The target is an antibiotic biosynthesis monooxygenase from Actinomycetes, or possibly one domain of it.

Target sequence: MFAVTRLRVPEDDVPAFTAAVDALLAALAARPGHRGGDVGRCVDDPALWALVTRWDGVGAYRRALSAAEVKIAGAPVWVHALDEPGVYDPI

Starting nanobody, numbered sequentially along the chain: QVQLQESGGGLEQPGGSLRLSCATSGVTVSDYDIGWYRQAPGKQRELVATFYIDGGIEYADFVEGRFTISRDNAKNTVYLQMNGLRPEDTAVYYCHASRPFPGGTGMYQYWGQGTQVTVSS

A model of the two together, with the target as the first chain:
Amino acid sequence: MFAVTRLRVPEDDVPAFTAAVDALLAALAARPGHRGGDVGRCVDDPALWALVTRWDGVGAYRRALSAAEVKIAGAPVWVHALDEPGVYDPI
Amino acid sequence: QVQLQESGGGLEQPGGSLRLSCATSGVTVSDYDIGWYRQAPGKQRELVATFYIDGGIEYADFVEGRFTISRDNAKNTVYLQMNGLRPEDTAVYYCHASRPFPGGTGMYQYWGQGTQVTVSS
Repeated sequence: MFAVTRLRVPEDDVPAFTAAVDALLAALAARPGHRGGDVGRCVDDPALWALVTRWDGVGAYRRALSAAEVKIAGAPVWVHALDEPGVYDPI
Repeated sequence: QVQLQESGGGLEQPGGSLRLSCATSGVTVSDYDIGWYRQAPGKQRELVATFYIDGGIEYADFVEGRFTISRDNAKNTVYLQMNGLRPEDTAVYYCHASRPFPGGTGMYQYWGQGTQVTVSS
């Protein structure tokens, strides 16, 4: 499965955001069932970013989000996130 | 608006006890992962003990049965009973609450201001 988190990041916050998302990706990569992850800036809207992660299953992803190290690293990232459905089963 | 207010920190001797309290407002405590983290000078913040939304409880390995988390849902308060205190327990202790986004792609998170616990060597 994969999860997509879209984020709106003001330009003044970009340096802190990129450091925080690097730390979050590292914390997620240490969790059981992690299959990969990437972060990108939207080409057509520089304030819009996407975080994509892949997992063995929805359960692995949910357990990773609840882990203390991921909560700590994720706090400065999730404040930018759009609250929308973002958990997908691949076809 | 979620607010978390810690109290009960202080100076104690090795082997002593403290009881921390986290008064919450703007939450129903059973709807959140809610518990305690700590941060010693020069160290990363780490979990101490937490309730999970599903009713589960987790303690960090270093707790070794010395601390007990509890809650009073009618008072919207979470407690940490700290027994057998050691100098290495010296840290700022933070109340923390979290819940998933409805869309499932992140966590709402809230921190208190922290309360200092100092265990003399």

Every structure and binding outcome here is a prediction from modelled complexes, and none has been measured.

The first mutant has tyrosine in place of the binder's Met107, a CDR3 residue that only brushes the target's Leu65, Lys71 and Trp78. The predicted interaction loses strength against the starting design. No reliable binding pose emerges, so the cause is uncertain, though tyrosine's shape or hydroxyl may suit this spot poorly.

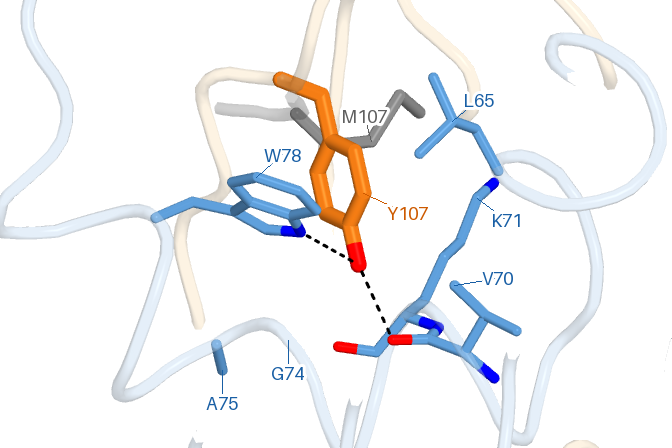
Tyrosine in place of Met107 near the target's Leu65, Lys71 and Trp78, with the old side chain gray, the new one orange and target residues blue. Here and below, any dashes link polar atoms that lie close in one sampled model; the text goes by what most predictions agree on, which may be fewer bonds.

Next comes threonine in place of Ser98, which hydrogen-bonds from CDR3 to the target's Lys71. Should this change be made, recognition of the target is expected to deteriorate sharply. The mutant has no dependable pose. Threonine keeps a hydroxyl, so its extra methyl may be the obstacle.

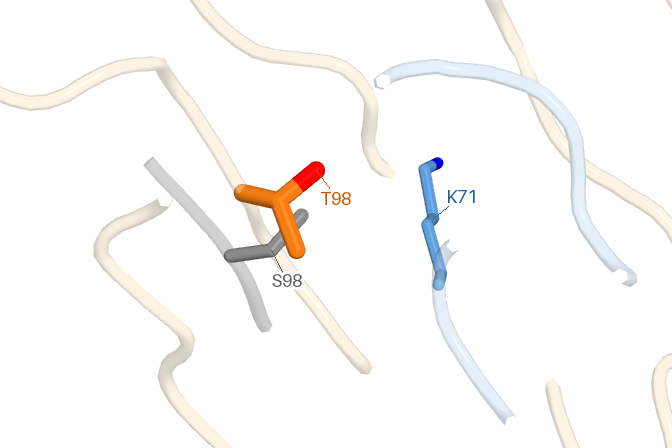
Threonine in place of Ser98, beside the target's Lys71.

Another mutant puts lysine in place of Ser98, the same partner of the target's Lys71. With lysine there, the binder is predicted to bind far worse. Its position on the target is unresolved, but a long, positive side chain could both crowd the site and repel Lys71.

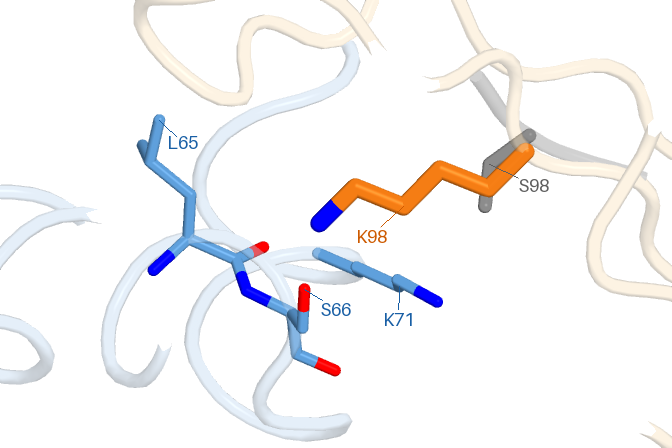
Lysine in place of Ser98, laid onto the earlier design's pose near the target's Leu65, Ser66 and Lys71.

Now consider valine in place of Gly106, a CDR3 residue in faint contact with the target's Tyr61 and Trp78. In terms of predicted binding, this makes the binder far inferior to the best design so far. No clear pose results. Glycine takes little room and allows unusual backbone angles, and the loop may need either property.

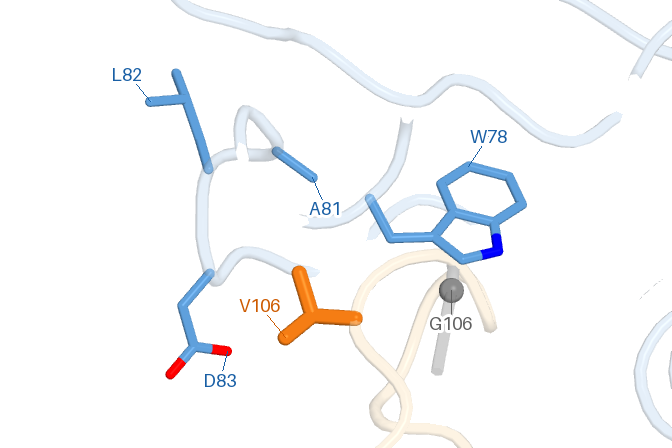
Valine in place of Gly106, with the target's Trp78, Ala81, Leu82 and Asp83.

Glutamate in place of Ser98 puts a negative charge where serine hydrogen-bonds to the target's Lys71. In this mutant, the modelled interaction is strongly disfavoured. A salt bridge is conceivable, but no trustworthy pose appears. With neutral, positive and negative replacements all faring badly, size probably matters more here than charge.

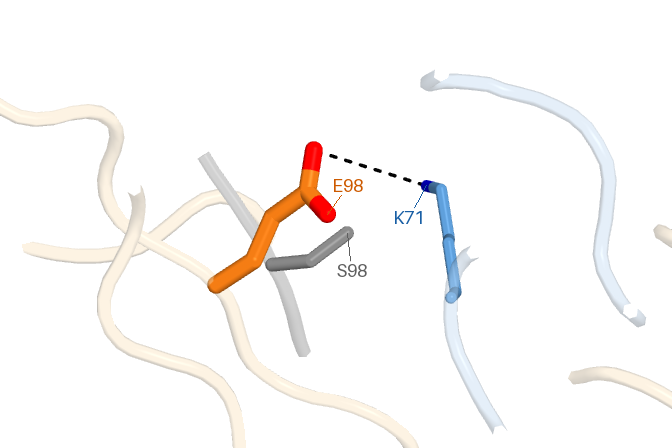
Glutamate in place of Ser98, beside the target's Lys71.

The next change is tryptophan in place of Gln109, a CDR3 residue that hydrogen-bonds to the backbone of the target's Lys71 and rests against Lys71 and Ala75. The predicted interaction loses much of its strength. The pose is uncertain, but a rigid indole may be unable to reproduce the flexible amide's bond to this helix.

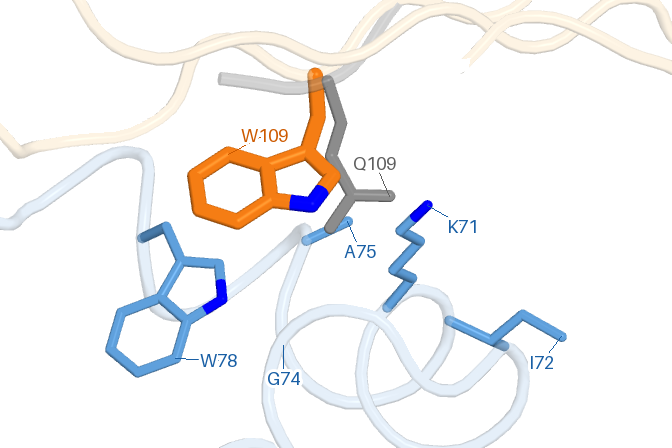
Tryptophan in place of Gln109, laid onto the earlier design's pose near the target's Lys71, Ile72, Ala75 and Trp78.

In CDR2, we have arginine in place of Asp54, which makes no lasting contact with the target. With this change, predicted recognition improves, and the mutant becomes the best design so far. Arginine makes no lasting contact either, so contacts do not explain the gain. Removing a negative charge might help indirectly.

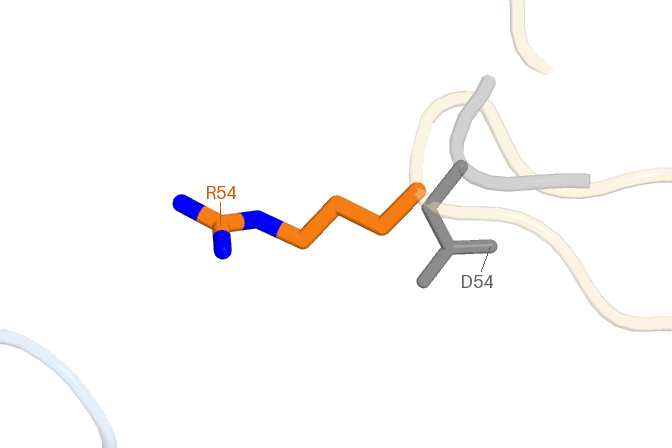
Arginine in place of Asp54, with no target residue close enough to be drawn.

On the Arg54 design, take proline in place of Gly104, a CDR3 residue that here grazes the target's Tyr61, Leu65 and Val87. With proline, the binder is expected to bind far worse. It cannot be placed on the target with confidence. Proline restricts the backbone and removes its amide hydrogen, which may disrupt the loop's shape.

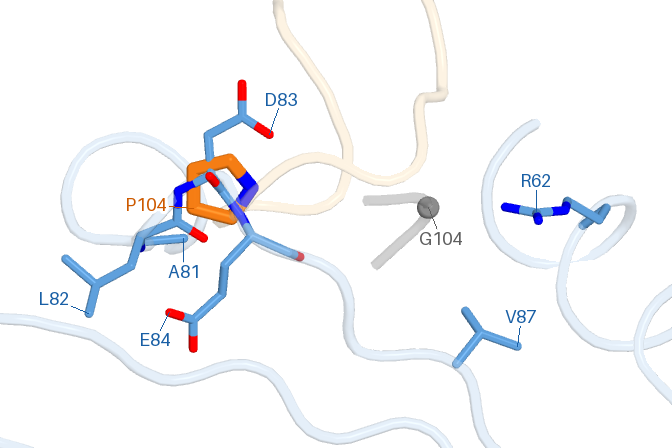
Proline in place of Gly104, laid onto the earlier design's pose near the target's Arg62, Asp83, Glu84 and Val87.

The following mutant has lysine in place of Pro102, which sits in CDR3 and lightly touches the target's Asp83. In predicted binding it is superior to the best design so far, and Lys102 is carried forward with Arg54. The backbones of Lys102 and the binder's Gly103 now hydrogen-bond to Asp83, and the binder's Tyr108 packs against it. No salt bridge forms, so the gain may owe more to freeing the backbone from proline than to adding a charge.

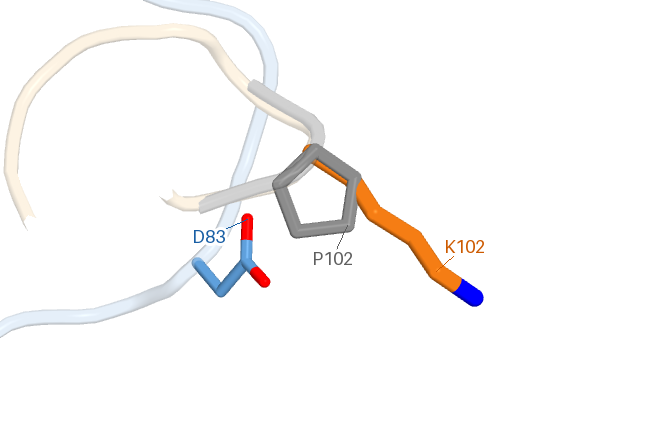
Lysine in place of Pro102, beside the target's Asp83.

Next door is asparagine in place of Gly103, whose backbone hydrogen-bonds to the target's Asp83 and to the backbone of its Gly86. In this mutant, the predicted interaction is heavily disfavoured. Asn103 leans on the target's Pro85, and both of glycine's bonds disappear. The binder's Phe101 trades Asp83 for the target's Trp78, Lys102 loses its bond to Asp83, and Met107 stops packing against Lys71. A side chain here seems to shift the loop out of register.

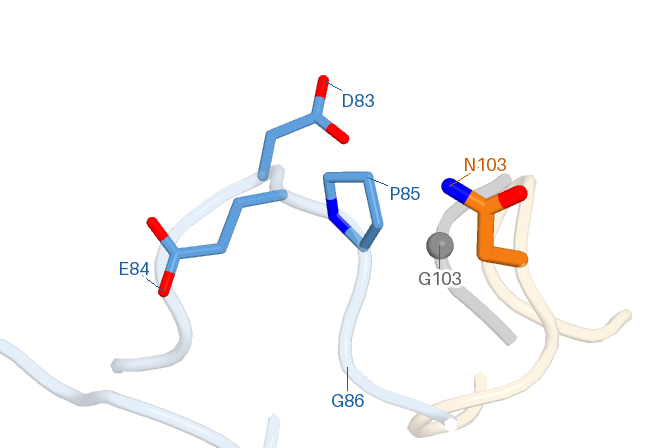
Asparagine in place of Gly103, against the target's loop from Asp83 to Gly86.

We return to position 107 with tryptophan in place of Met107, which in the best design so far rests against the target's Lys71. The modelled interaction gains strength, and Trp107 is kept alongside Arg54 and Lys102. It packs against the target's Leu65, Lys71 and Trp78 and hydrogen-bonds to the Leu65 backbone. The binder's Phe101 and Thr105 also engage Trp78, although Gln109 leaves the target's Ala75. The indole probably suits this patch by offering a broad nonpolar face with a well-placed hydrogen-bond donor. Tyrosine's result, albeit on the starting design, suggests that an aromatic ring alone is not enough.

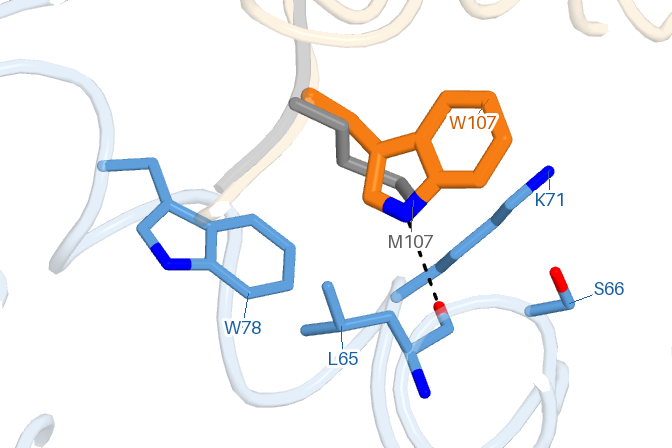
Tryptophan in place of Met107, among the target's Leu65, Ser66, Lys71 and Trp78.

Now take lysine in place of Gly103, whose backbone still bonds to the target's Asp83 and Gly86. Should this change be made, predicted recognition deteriorates greatly. Lys103 lies against the target's Glu84 and Pro85 without either bond. The binder's Gly104 swaps its bond to the target's Arg62 for one to Asp83, and Thr105 picks up the target's Thr5 and Tyr61. However, the contact of Phe101 with Trp78 and the bond from Lys102 to Asp83 are lost. As with asparagine, the side chain probably displaces a close backbone fit.

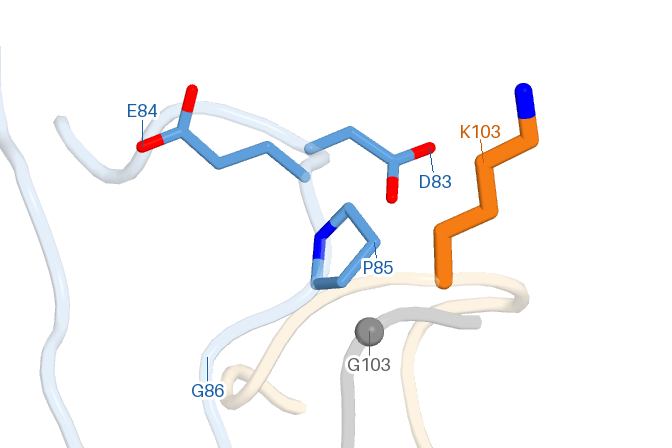
Lysine in place of Gly103, against the target's Asp83, Glu84, Pro85 and Gly86.

Another change is leucine in place of Phe101, a CDR3 residue packed against the target's Trp78, Ala81 and Asp83. With leucine, the binder is predicted to bind worse. Leu101 only skims Ala81 and Asp83 and loses Trp78. The binder's Lys102 gains packing with Asp83 and its Thr105 bonds to the target's Thr5, apparently without compensating. Leucine may be too short to span the patch.

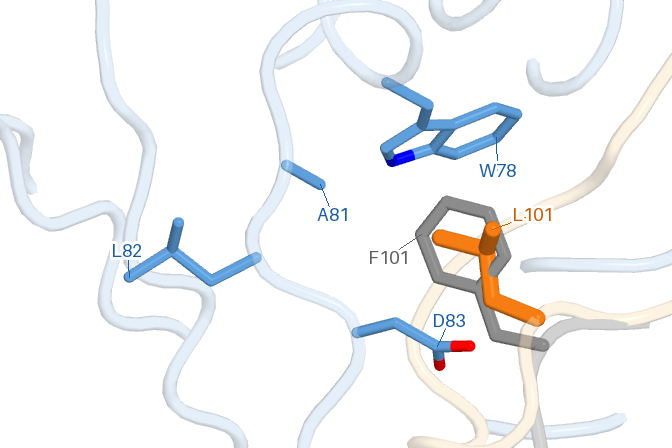
Leucine in place of Phe101, near the target's Trp78, Ala81, Leu82 and Asp83.

Further along CDR3 comes lysine in place of Tyr108, which both hydrogen-bonds to and lies against the target's Asp83. In terms of expected binding, this mutant is inferior to the best design so far. Despite its opposite charge, Lys108 holds no stable contact with Asp83 or any other target residue. Tyrosine's rigid ring probably positions a donor in a way that a flexible chain does not.

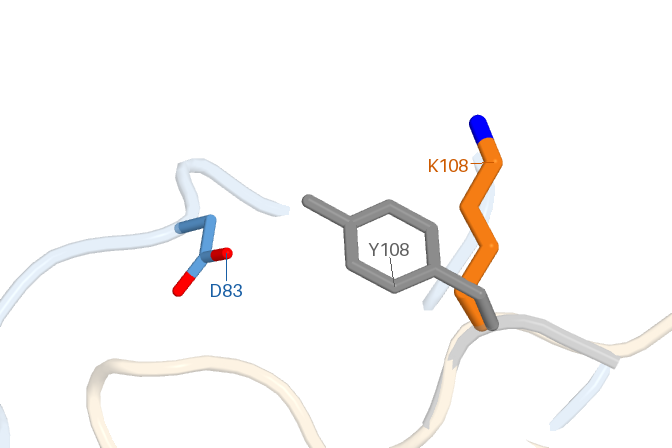
Lysine in place of Tyr108, with the target's Asp83.

Methionine in place of Phe101 again alters the residue covering the target's Trp78, Ala81 and Asp83. The predicted interaction is essentially unaffected, and the best design so far keeps phenylalanine. Met101 packs against all three, and the binder's Thr105 gains a bond to the target's Thr5. Taken with leucine, this suggests that nonpolar reach matters more here than aromaticity.

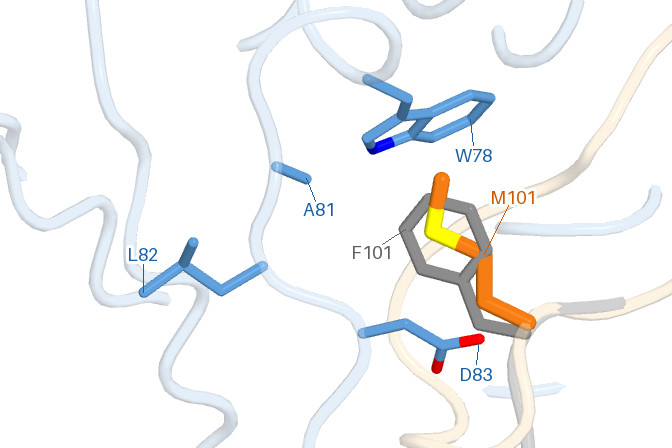
Methionine in place of Phe101, near the target's Trp78, Ala81, Leu82 and Asp83.

Back in CDR2, we have serine in place of Arg54, which has no persistent partner on the target. The modelled interaction keeps about the same strength, and arginine stays. Serine has no persistent partner either. The earlier gain therefore more likely comes from losing aspartate than from acquiring a positive charge.

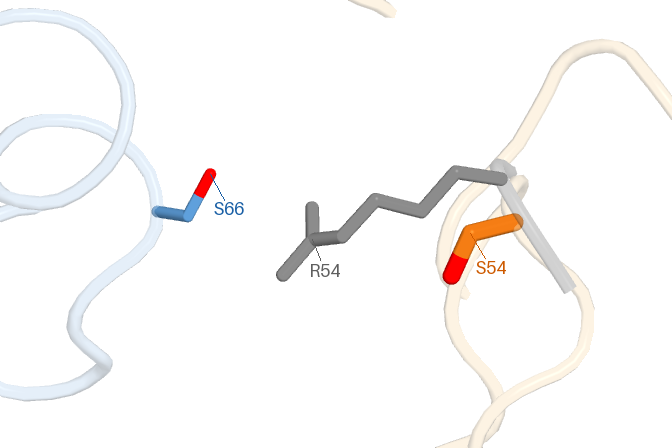
Serine in place of Arg54, with the target's Ser66.

Also in CDR2 is phenylalanine in place of Tyr52, which has only a glancing contact with the target's Ser66. Should this change be made, recognition is predicted to deteriorate markedly. No convincing pose is found. Only a hydroxyl is removed, and so faint a contact does not explain so large a loss.

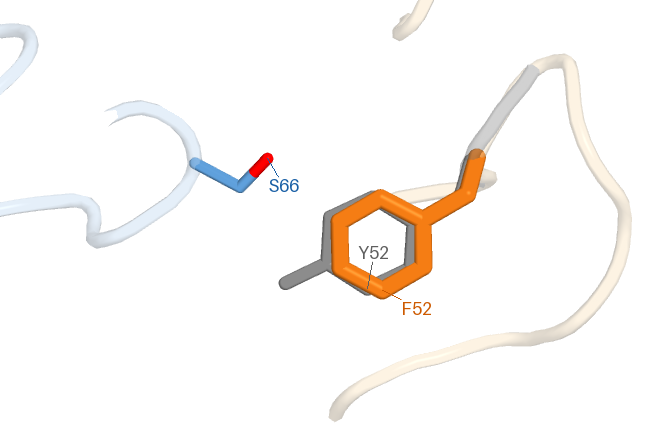
Phenylalanine in place of Tyr52, laid onto the earlier design's pose near the target's Ser66.

Consider also asparagine in place of Gly106, which now just brushes the target's Leu65 and Trp78. With asparagine, the binder is expected to bind far worse, and it settles into no definite pose. Since polar asparagine and nonpolar valine fare alike, the loop probably needs glycine's small size or backbone freedom.

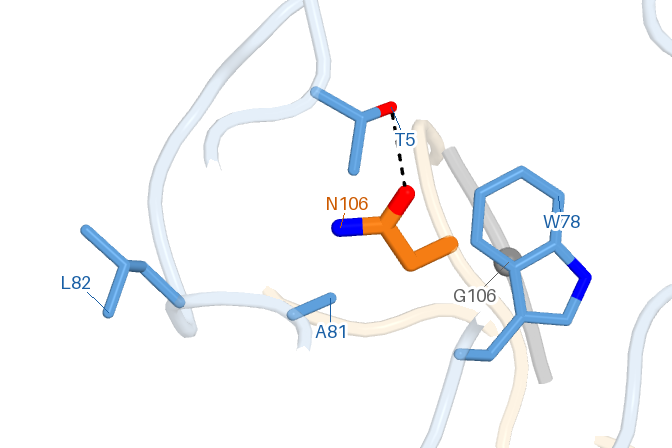
Asparagine in place of Gly106, with the target's Thr5, Trp78, Ala81 and Leu82.

The best design overall carries arginine in place of Asp54, lysine in place of Pro102 and tryptophan in place of Met107. It is predicted to bind far better than the starting nanobody, with a confidently modelled interface.

Final sequence: QVQLQESGGGLEQPGGSLRLSCATSGVTVSDYDIGWYRQAPGKQRELVATFYIRGGIEYADFVEGRFTISRDNAKNTVYLQMNGLRPEDTAVYYCHASRPFKGGTGWYQYWGQGTQVTVSS

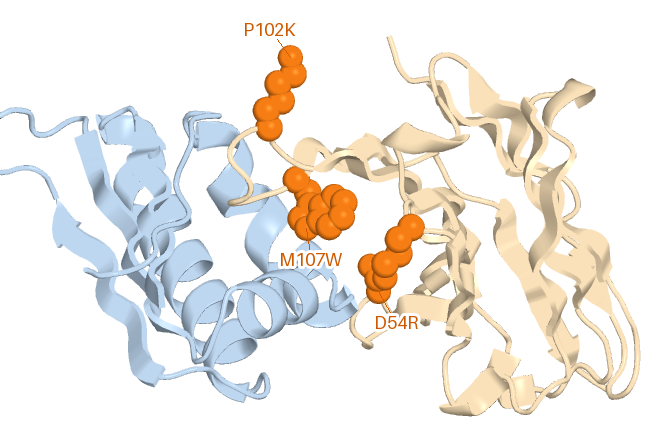
The whole final complex, with the target pale blue, the binder pale orange and the changed side chains as orange spheres.

On this target, the predictions favour a binder that covers both the helical surface around Lys71 and the loop around Asp83. The target's Lys71 takes a salt bridge from the binder's Asp33, a hydrogen bond from a small serine at 98, and a bond to its backbone from Gln109. The framework residues Tyr37 and Leu47 cover the target's Ala68, with Tyr37 also reaching Ile72, though neither they nor Asp33 are varied here. Around the target's Trp78, the preference is for tryptophan at binder position 107 and a long nonpolar side chain, phenylalanine or methionine, at 101. The target's Asp83 is best met by Tyr108 and the backbone of binder positions 102 and 103, with lysine preferred to proline at 102.

The predictions also favour keeping glycine at binder positions 103, 104 and 106, keeping tyrosine at 52, and using arginine or serine rather than aspartate at 54. They weigh against enlarging Ser98, and against leucine at 101, tyrosine at 107, lysine at 108 and tryptophan at 109. Above all, they suggest that an opposite charge near the target's Lys71 or Asp83 is no substitute for a side chain that fits.